# Design review: an antibody Fv against a HicB-like antitoxin

The surface covered by this Fv ran from a set of strands, across a proline-glycine loop, to a helix bearing acidic and hydrophobic side chains, with a tyrosine-bearing helix near the C-terminus at one edge. It belonged to a HicB-like antitoxin domain-containing protein from the Terrabacteria group. All structures and effects on binding were computed predictions, not measurements.

Target sequence: MKLTYPIVLIPFRDGSGGYTVEIPDLPGCVTEGRDLAEALFMAQDAASGWVLTELKDGKPIPTTSNLTEIKPDNPDAMVRIVTLDMDAYATKYGRE

Starting Fv: VH: EVTLKESGPALVKPTQTLTLTCTFSGFSLPRPYDKVGWIRQPPGKALEWLANISGIDGKHYNPSLKNRLTISKDTSKNQVVLTMTNMDPVDTATYYCARVLHASFDVWGQGTMVTVSS VL: DIQMTQSPSSLSASVGDRVTITCLASEDISKPLAWYQQKPGKAPKLLIYAASYLQSGVPSRFSGSGSGTDYTLTISSLQPEDFATYYCQQGGIRQSTFGGGTKVEIK

Co-folded model of the target and the binder:
Amino acid sequence: MKLTYPIVLIPFRDGSGGYTVEIPDLPGCVTEGRDLAEALFMAQDAASGWVLTELKDGKPIPTTSNLTEIKPDNPDAMVRIVTLDMDAYATKYGRE
Amino acid sequence: EVTLKESGPALVKPTQTLTLTCTFSGFSLPRPYDKVGWIRQPPGKALEWLANISGIDGKHYNPSLKNRLTISKDTSKNQVVLTMTNMDPVDTATYYCARVLHASFDVWGQGTMVTVSS
Amino acid sequence: DIQMTQSPSSLSASVGDRVTITCLASEDISKPLAWYQQKPGKAPKLLIYAASYLQSGVPSRFSGSGSGTDYTLTISSLQPEDFATYYCQQGGIRQSTFGGGTKVEIK
């Protein structure tokens, strides 16, 4: 099962080059990375973990928002897309 | 089943360094999304967040205590360690470790009471 | 920094009553808000995450709502086992803030 969600990356204010990541369609799904590449990897992992937890609880998976509907309050924020492979993720982490 | 348990000294003298260990099971920190945090509660007072650590060694600290706190992990032992320097009687509290999921503390340890007195 | 103000600080209610606890942020928060229950001598227990999502195993009489600066926890029909202190928490990655707590006493 493949899923796609928009994500919001907010630069740390300390100048370290890191980002906070929020996933608007997945309530409470937040993470971070020390640079852009790590932040994108962590966003994919956090979203996959969020979805896997909801699937195990028998809850519906949120629908994906249109990218143009995401309007971050922070002027330095970036909007990107992550793609989840839930079959691969569940195989790797679901049995633990 | 996810469980966490705090261990460390029950009594610490002023100026000493407190070291607490959180031992957990039912999850491991190789998963980047999983985090462990520390929270304390002075007797009769509110909860106070101390620090978080993730599987990729991402560390964040309460800004008011940042200079006194160090968090680390040993993934081979499923342990997270909190060190707090220069202890004072006002630091007397129950100390909890907890798993972070969905930006919330979804599973807590039982807590360990630490008393700071001469 | 964000301040979280809970009200009331304490309340007394009868079994079956509808109870509402509020949590006010000092500024509009974009971070998830959580609610916890703590009974005397016990660790806190997560009730609500992301302002309105019920944690697994939590009775459906608990609900959360709100956005921006104003958040509420509601217990639709208070039960004897709901005697506890309740905390809100602004969930953040780099810092987090708990409210001061609300003690609920059963008449």

Binder residues carry the prefix H: or L: for the heavy or light chain, and target residues carry none. Numbering is sequential along each chain and follows no antibody scheme. Each mutant was made from, and compared with, the best design up to that point, called the parent.

## The edges of the site

The first mutant combined S to N at position H:28 with R to I at position H:31, and predicted binding held steady. In CDR-H1, H:S28 had only grazed E96, and asparagine found no lasting partner. Isoleucine lay against Y93 as arginine had, suggesting that this contact needed no charge. The parent was kept.

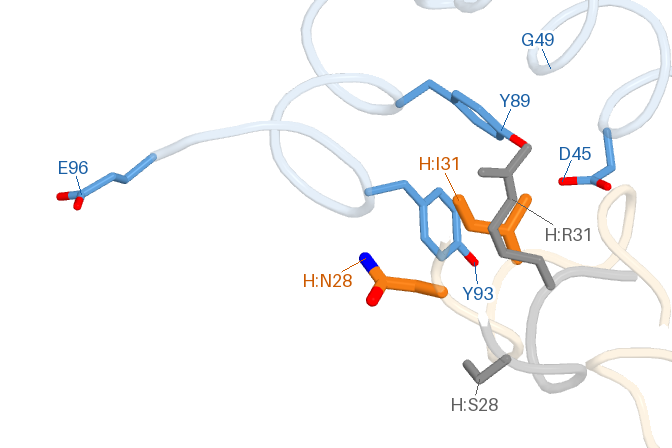
R to I at H:31 and S to N at H:28 near Y89, Y93 and E96, with old side chains in gray, new ones in orange and target residues in blue. Only one of the repeated predictions is pictured each time, with dashes for its possible hydrogen bonds; some don't hold up in repeat predictions, and the text doesn't count them.

With I to K at position L:93, the modelled grip was no tighter or looser than before. The CDR-L3 isoleucine had rested on the strand residues V30, T31 and E32, whereas lysine only brushed E22. That packing seemed dispensable in this parent, which stayed in place.

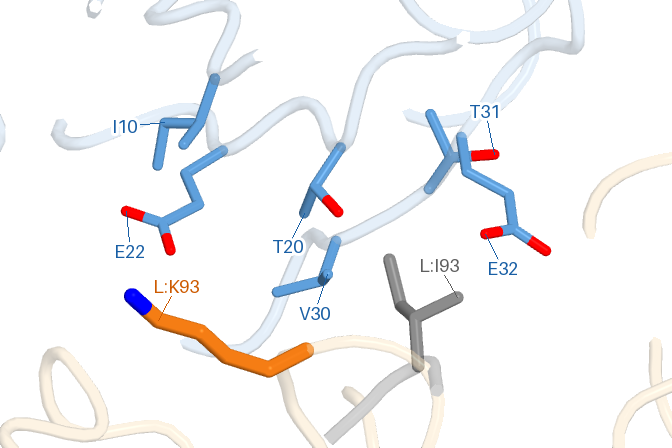
I to K at L:93, shown with E22, V30, T31 and E32.

Substituting H to K at position H:60 and A to L at position L:50 made the Fv less sticky in the prediction. H:H60 had hydrogen-bonded to E32, and L:A50 had sat against P27. The mutant could not be placed reliably on the target, so a lost bond or crowding at P27 remained conjecture. Both substitutions were dropped.

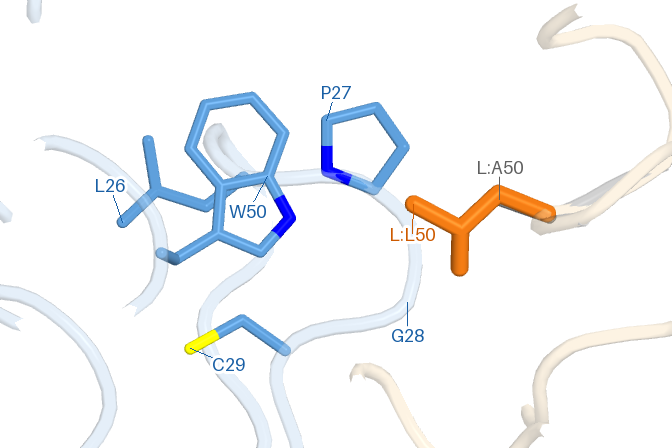
A to L at L:50 beside P27 and G28, with the mutant laid onto the parent's pose.

After Y to K at position L:53 and S to T at position L:56, computed binding remained comparable. In CDR-L2, lysine kept little of the tyrosine's contact with P27, and threonine lost the serine's faint touch on D57. Elsewhere L:R94 gained a salt bridge to D14, which may have compensated. The parent stood.

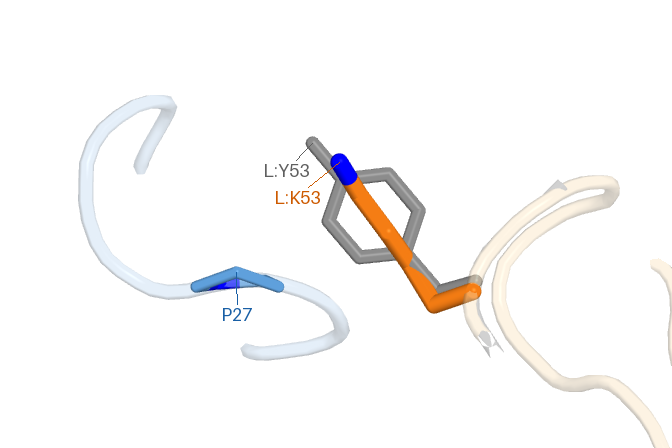
Y to K at L:53 beside P27, with the parent laid onto the mutant's pose.

## The central helix and the neighbouring strands

For Y to S at position H:33, predicted binding improved. The CDR-H1 tyrosine had leaned on D45 and A46 and bonded to D45 through its own backbone. Serine kept that bond and added hydrogen bonds to D45 and to the backbone of A46. Its short side chain probably put a hydroxyl where the helix could use it, while tyrosine held its own too far out. This mutant became the parent.

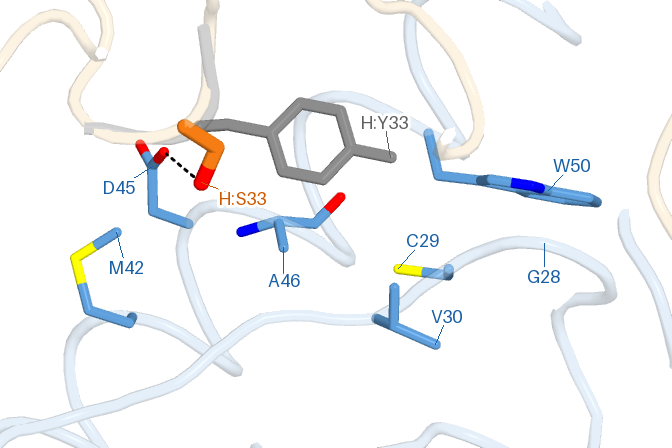
Y to S at H:33, shown with M42, D45 and A46.

The mutant carrying S to F at position H:33 and H to R at position H:102 had a looser predicted grip. Phenylalanine spread over D45, A46 and G49 but gave up the bonds serine had added. In CDR-H3, arginine kept the histidine's contact with W50, reached G28 and formed a salt bridge with E54. Losing serine was the likelier cause, although neither substitution was tested alone. Neither was retained.

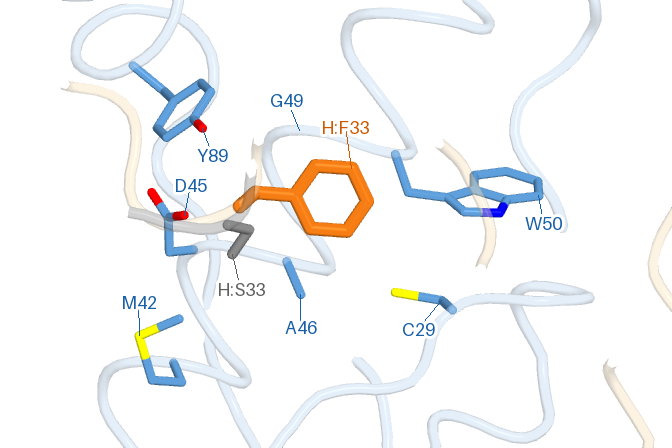
S to F at H:33, shown with D45, A46 and G49.

Together, A to H at position H:103 and I to W at position L:93 left the modelled Fv less sticky. Alanine had hardly met G28 and V30, while histidine pressed on C29 and V30 and bonded to the V30 backbone. Tryptophan kept E32 but traded T20, V30 and T31 for F12. The added bulk may have fitted poorly, but the contacts did not settle the cause. The parent was unchanged.

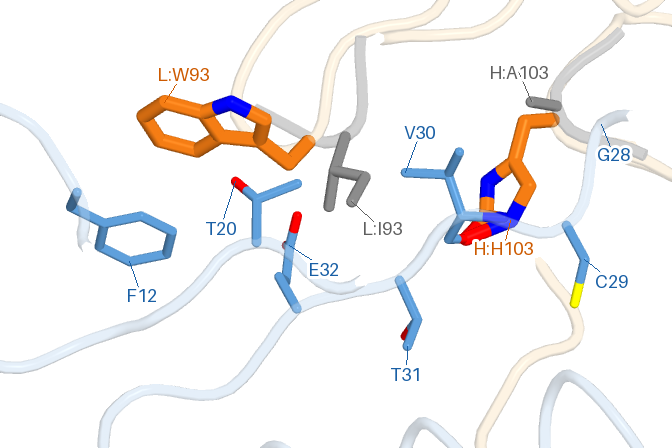
I to W at L:93 and A to H at H:103, shown with F12, C29, V30 and E32.

Following I to Y at position H:56 and H to Y at position H:102, expected binding stayed about level. In CDR-H2, H:Y56 extended the isoleucine's contact with M42 to F41 and E38, hydrogen-bonding to the latter. H:Y102 stayed on W50, added G28 and bonded to E54. The contacts did not explain why this brought no gain, and the mutant was set aside.

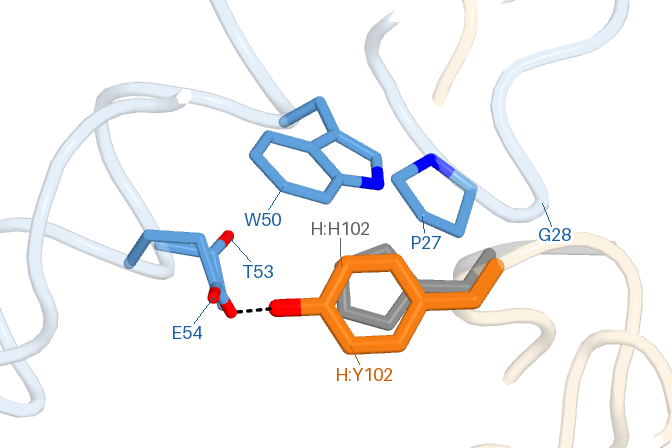
H to Y at H:102, shown with G28, W50 and E54.

For S to R at position H:33 with I to V at position L:93, the prediction was weaker binding. Arginine touched A46 and G49 but, like phenylalanine and tyrosine, lacked serine's extra hydrogen bonds. Valine bonded to E32 through its backbone while withdrawing from T20, V30 and T31. Elsewhere L:R94 left F12, and new contacts, including a salt bridge from L:K31 to D14, did not make up the difference. The parent kept H:S33 and L:I93.

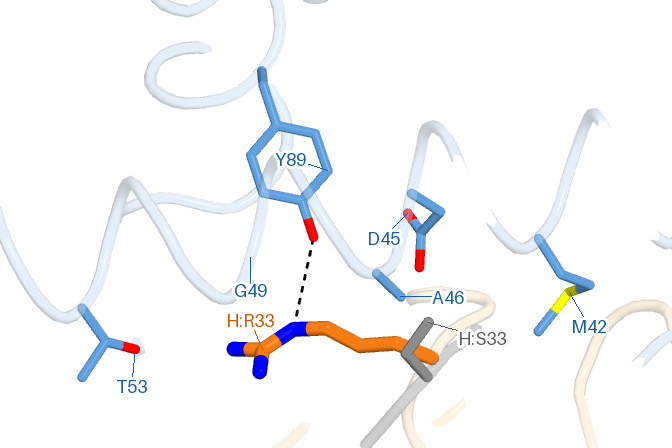
S to R at H:33, shown with D45, A46 and G49.

## The heavy-chain loops across the helices

With P to R at position H:30 and H to K at position H:102, the computed grip was far tighter. Proline had only skimmed Y93, whereas arginine lay against it and bonded to the backbone of K92. Lysine kept W50, added G28 and formed a salt bridge with E54, despite the like charge of K59 nearby. L:R94 also gained a salt bridge to E32.

Both new side chains offered a hydrocarbon stem for an aromatic neighbour and a charged tip for an oxygen, which plausibly suited these sites. Their contributions could not be separated, and both passed into the new parent.

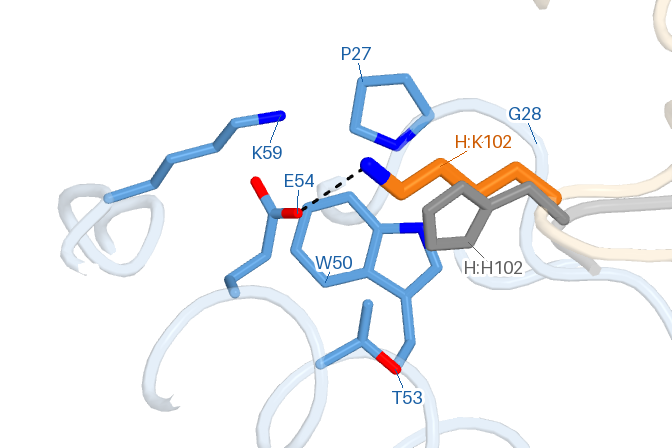
H to K at H:102, shown with G28, W50, E54 and K59.

Substituting R to L at position H:31 and P to F at position H:32 rendered the Fv far less sticky in the model. In this parent H:R31 had contacted Y89 and Y93 and formed a salt bridge with E96, and leucine kept only Y93. Proline had nestled against F41, M42 and D45, but phenylalanine scarcely reached D45 and A46. H:S28 also lost its bond to E96, and H:S33 its hold on A46.

The whole loop seemed to have been unseated. The earlier tolerance of isoleucine at H:31 cast suspicion on the loss of proline, though that test used a different parent. The mutant was discarded.

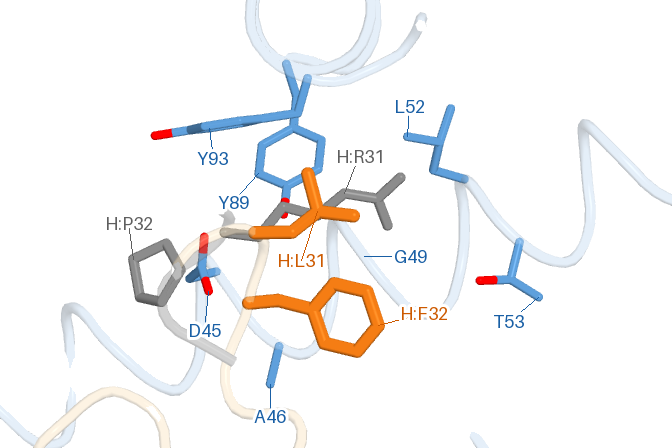
R to L at H:31 and P to F at H:32, shown with D45, A46, Y89 and Y93.

After L to Y at position H:101, predicted binding remained comparable. Leucine had made slight contact with T53, while tyrosine covered W50 and T53 and hydrogen-bonded to E54 and the W50 backbone. H:R30 gained a salt bridge to E96, but L:R94 lost its bridge to E32, perhaps offsetting the gains. Leucine stayed.

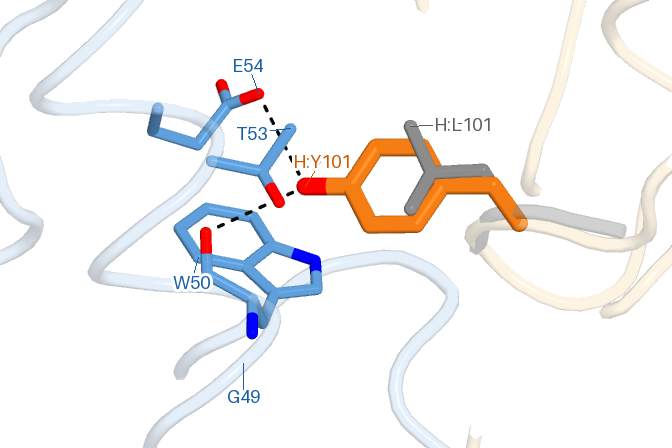
L to Y at H:101, shown with W50, T53 and E54.

## The strand face and the outer contacts

For P to F at position L:32 with I to P at position L:93, the prediction was stronger binding. In CDR-L1, phenylalanine widened the proline's contact with G28 and V30 to include E22 and C29. The new proline at L:93 held V30, T31 and E32 and added T20. Broader coverage of the strands probably outweighed the loss of the salt bridge between H:R31 and E96. The pair was carried forward, with the credit undivided.

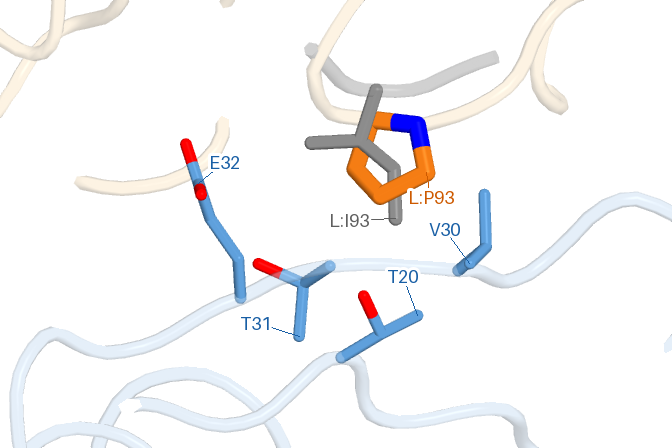
I to P at L:93, shown with T20, V30, T31 and E32.

The mutant with H to T at position H:60 and F to R at position L:32 gripped more loosely in the model. Threonine lost the histidine's bond to E32 and made no stable contact. Arginine formed a salt bridge with E22 and stayed on V30, but left G28 and C29. H:K35 replaced L:R94 as the charge partner of E32, and H:S33 lost its bond to A46. The new charge pairs apparently did not repay these losses, and the parent was retained.

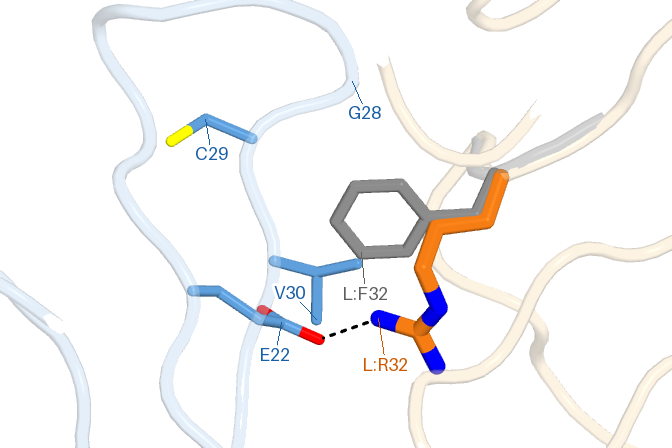
F to R at L:32, shown with E22, G28, C29 and V30.

Substituting R to K at position H:30 and S to N at position L:56 left predicted stickiness about the same. Lysine only brushed Y93 and E96, where arginine had rested on Y93, so that packing did not appear essential. Asparagine preserved the serine's hydrogen bond to K59. Neither substitution was adopted.

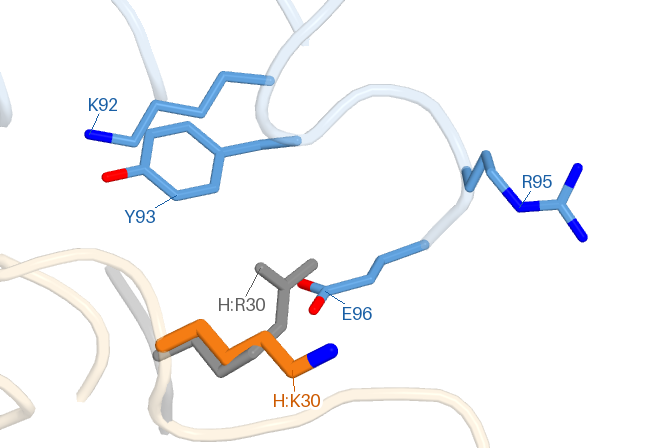
R to K at H:30, shown with K92, Y93 and E96.

## The interface as a whole

The best design in the series differed from the start by H:R30, H:S33, H:K102, L:F32 and L:P93. Its predicted binding was far better than the starting Fv's, and its interface was modelled with confidence.

Final Fv: VH: EVTLKESGPALVKPTQTLTLTCTFSGFSLRRPSDKVGWIRQPPGKALEWLANISGIDGKHYNPSLKNRLTISKDTSKNQVVLTMTNMDPVDTATYYCARVLKASFDVWGQGTMVTVSS VL: DIQMTQSPSSLSASVGDRVTITCLASEDISKFLAWYQQKPGKAPKLLIYAASYLQSGVPSRFSGSGSGTDYTLTISSLQPEDFATYYCQQGGPRQSTFGGGTKVEIK

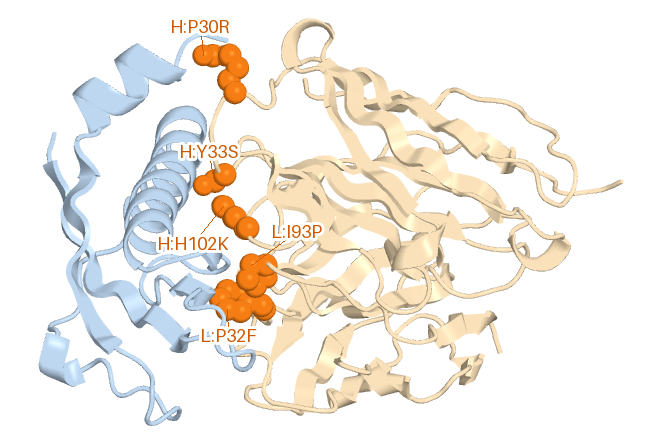
The final complex, with the target in pale blue, the binder in pale orange and the side chains that differ from the start as orange spheres.

On the central helix, the predictions favored proline at H:32 against F41, M42 and D45, followed by a small hydrogen-bonding residue at H:33. Serine there was the only gain traced to a single substitution. They also favored long basic side chains at H:30 and H:102, introduced together, one beside Y93 and the other reaching across W50 to E54.

On the strands and adjoining loop, they favored an aromatic ring at L:32 over G28, C29 and V30, paired with a compact proline at L:93. The best design also kept histidine at H:60 and arginine at L:94 as partners for E32, and a small alanine at L:50 against P27.

The predictions argued against large residues at H:33. On the evidence of paired substitutions only, they also disfavored replacing H:P32 or H:H60, and enlarging H:103 and L:93 together. Tyrosines at H:56, H:101 and H:102 made more contacts without improving predicted binding, so added contact alone was a poor guide on this target.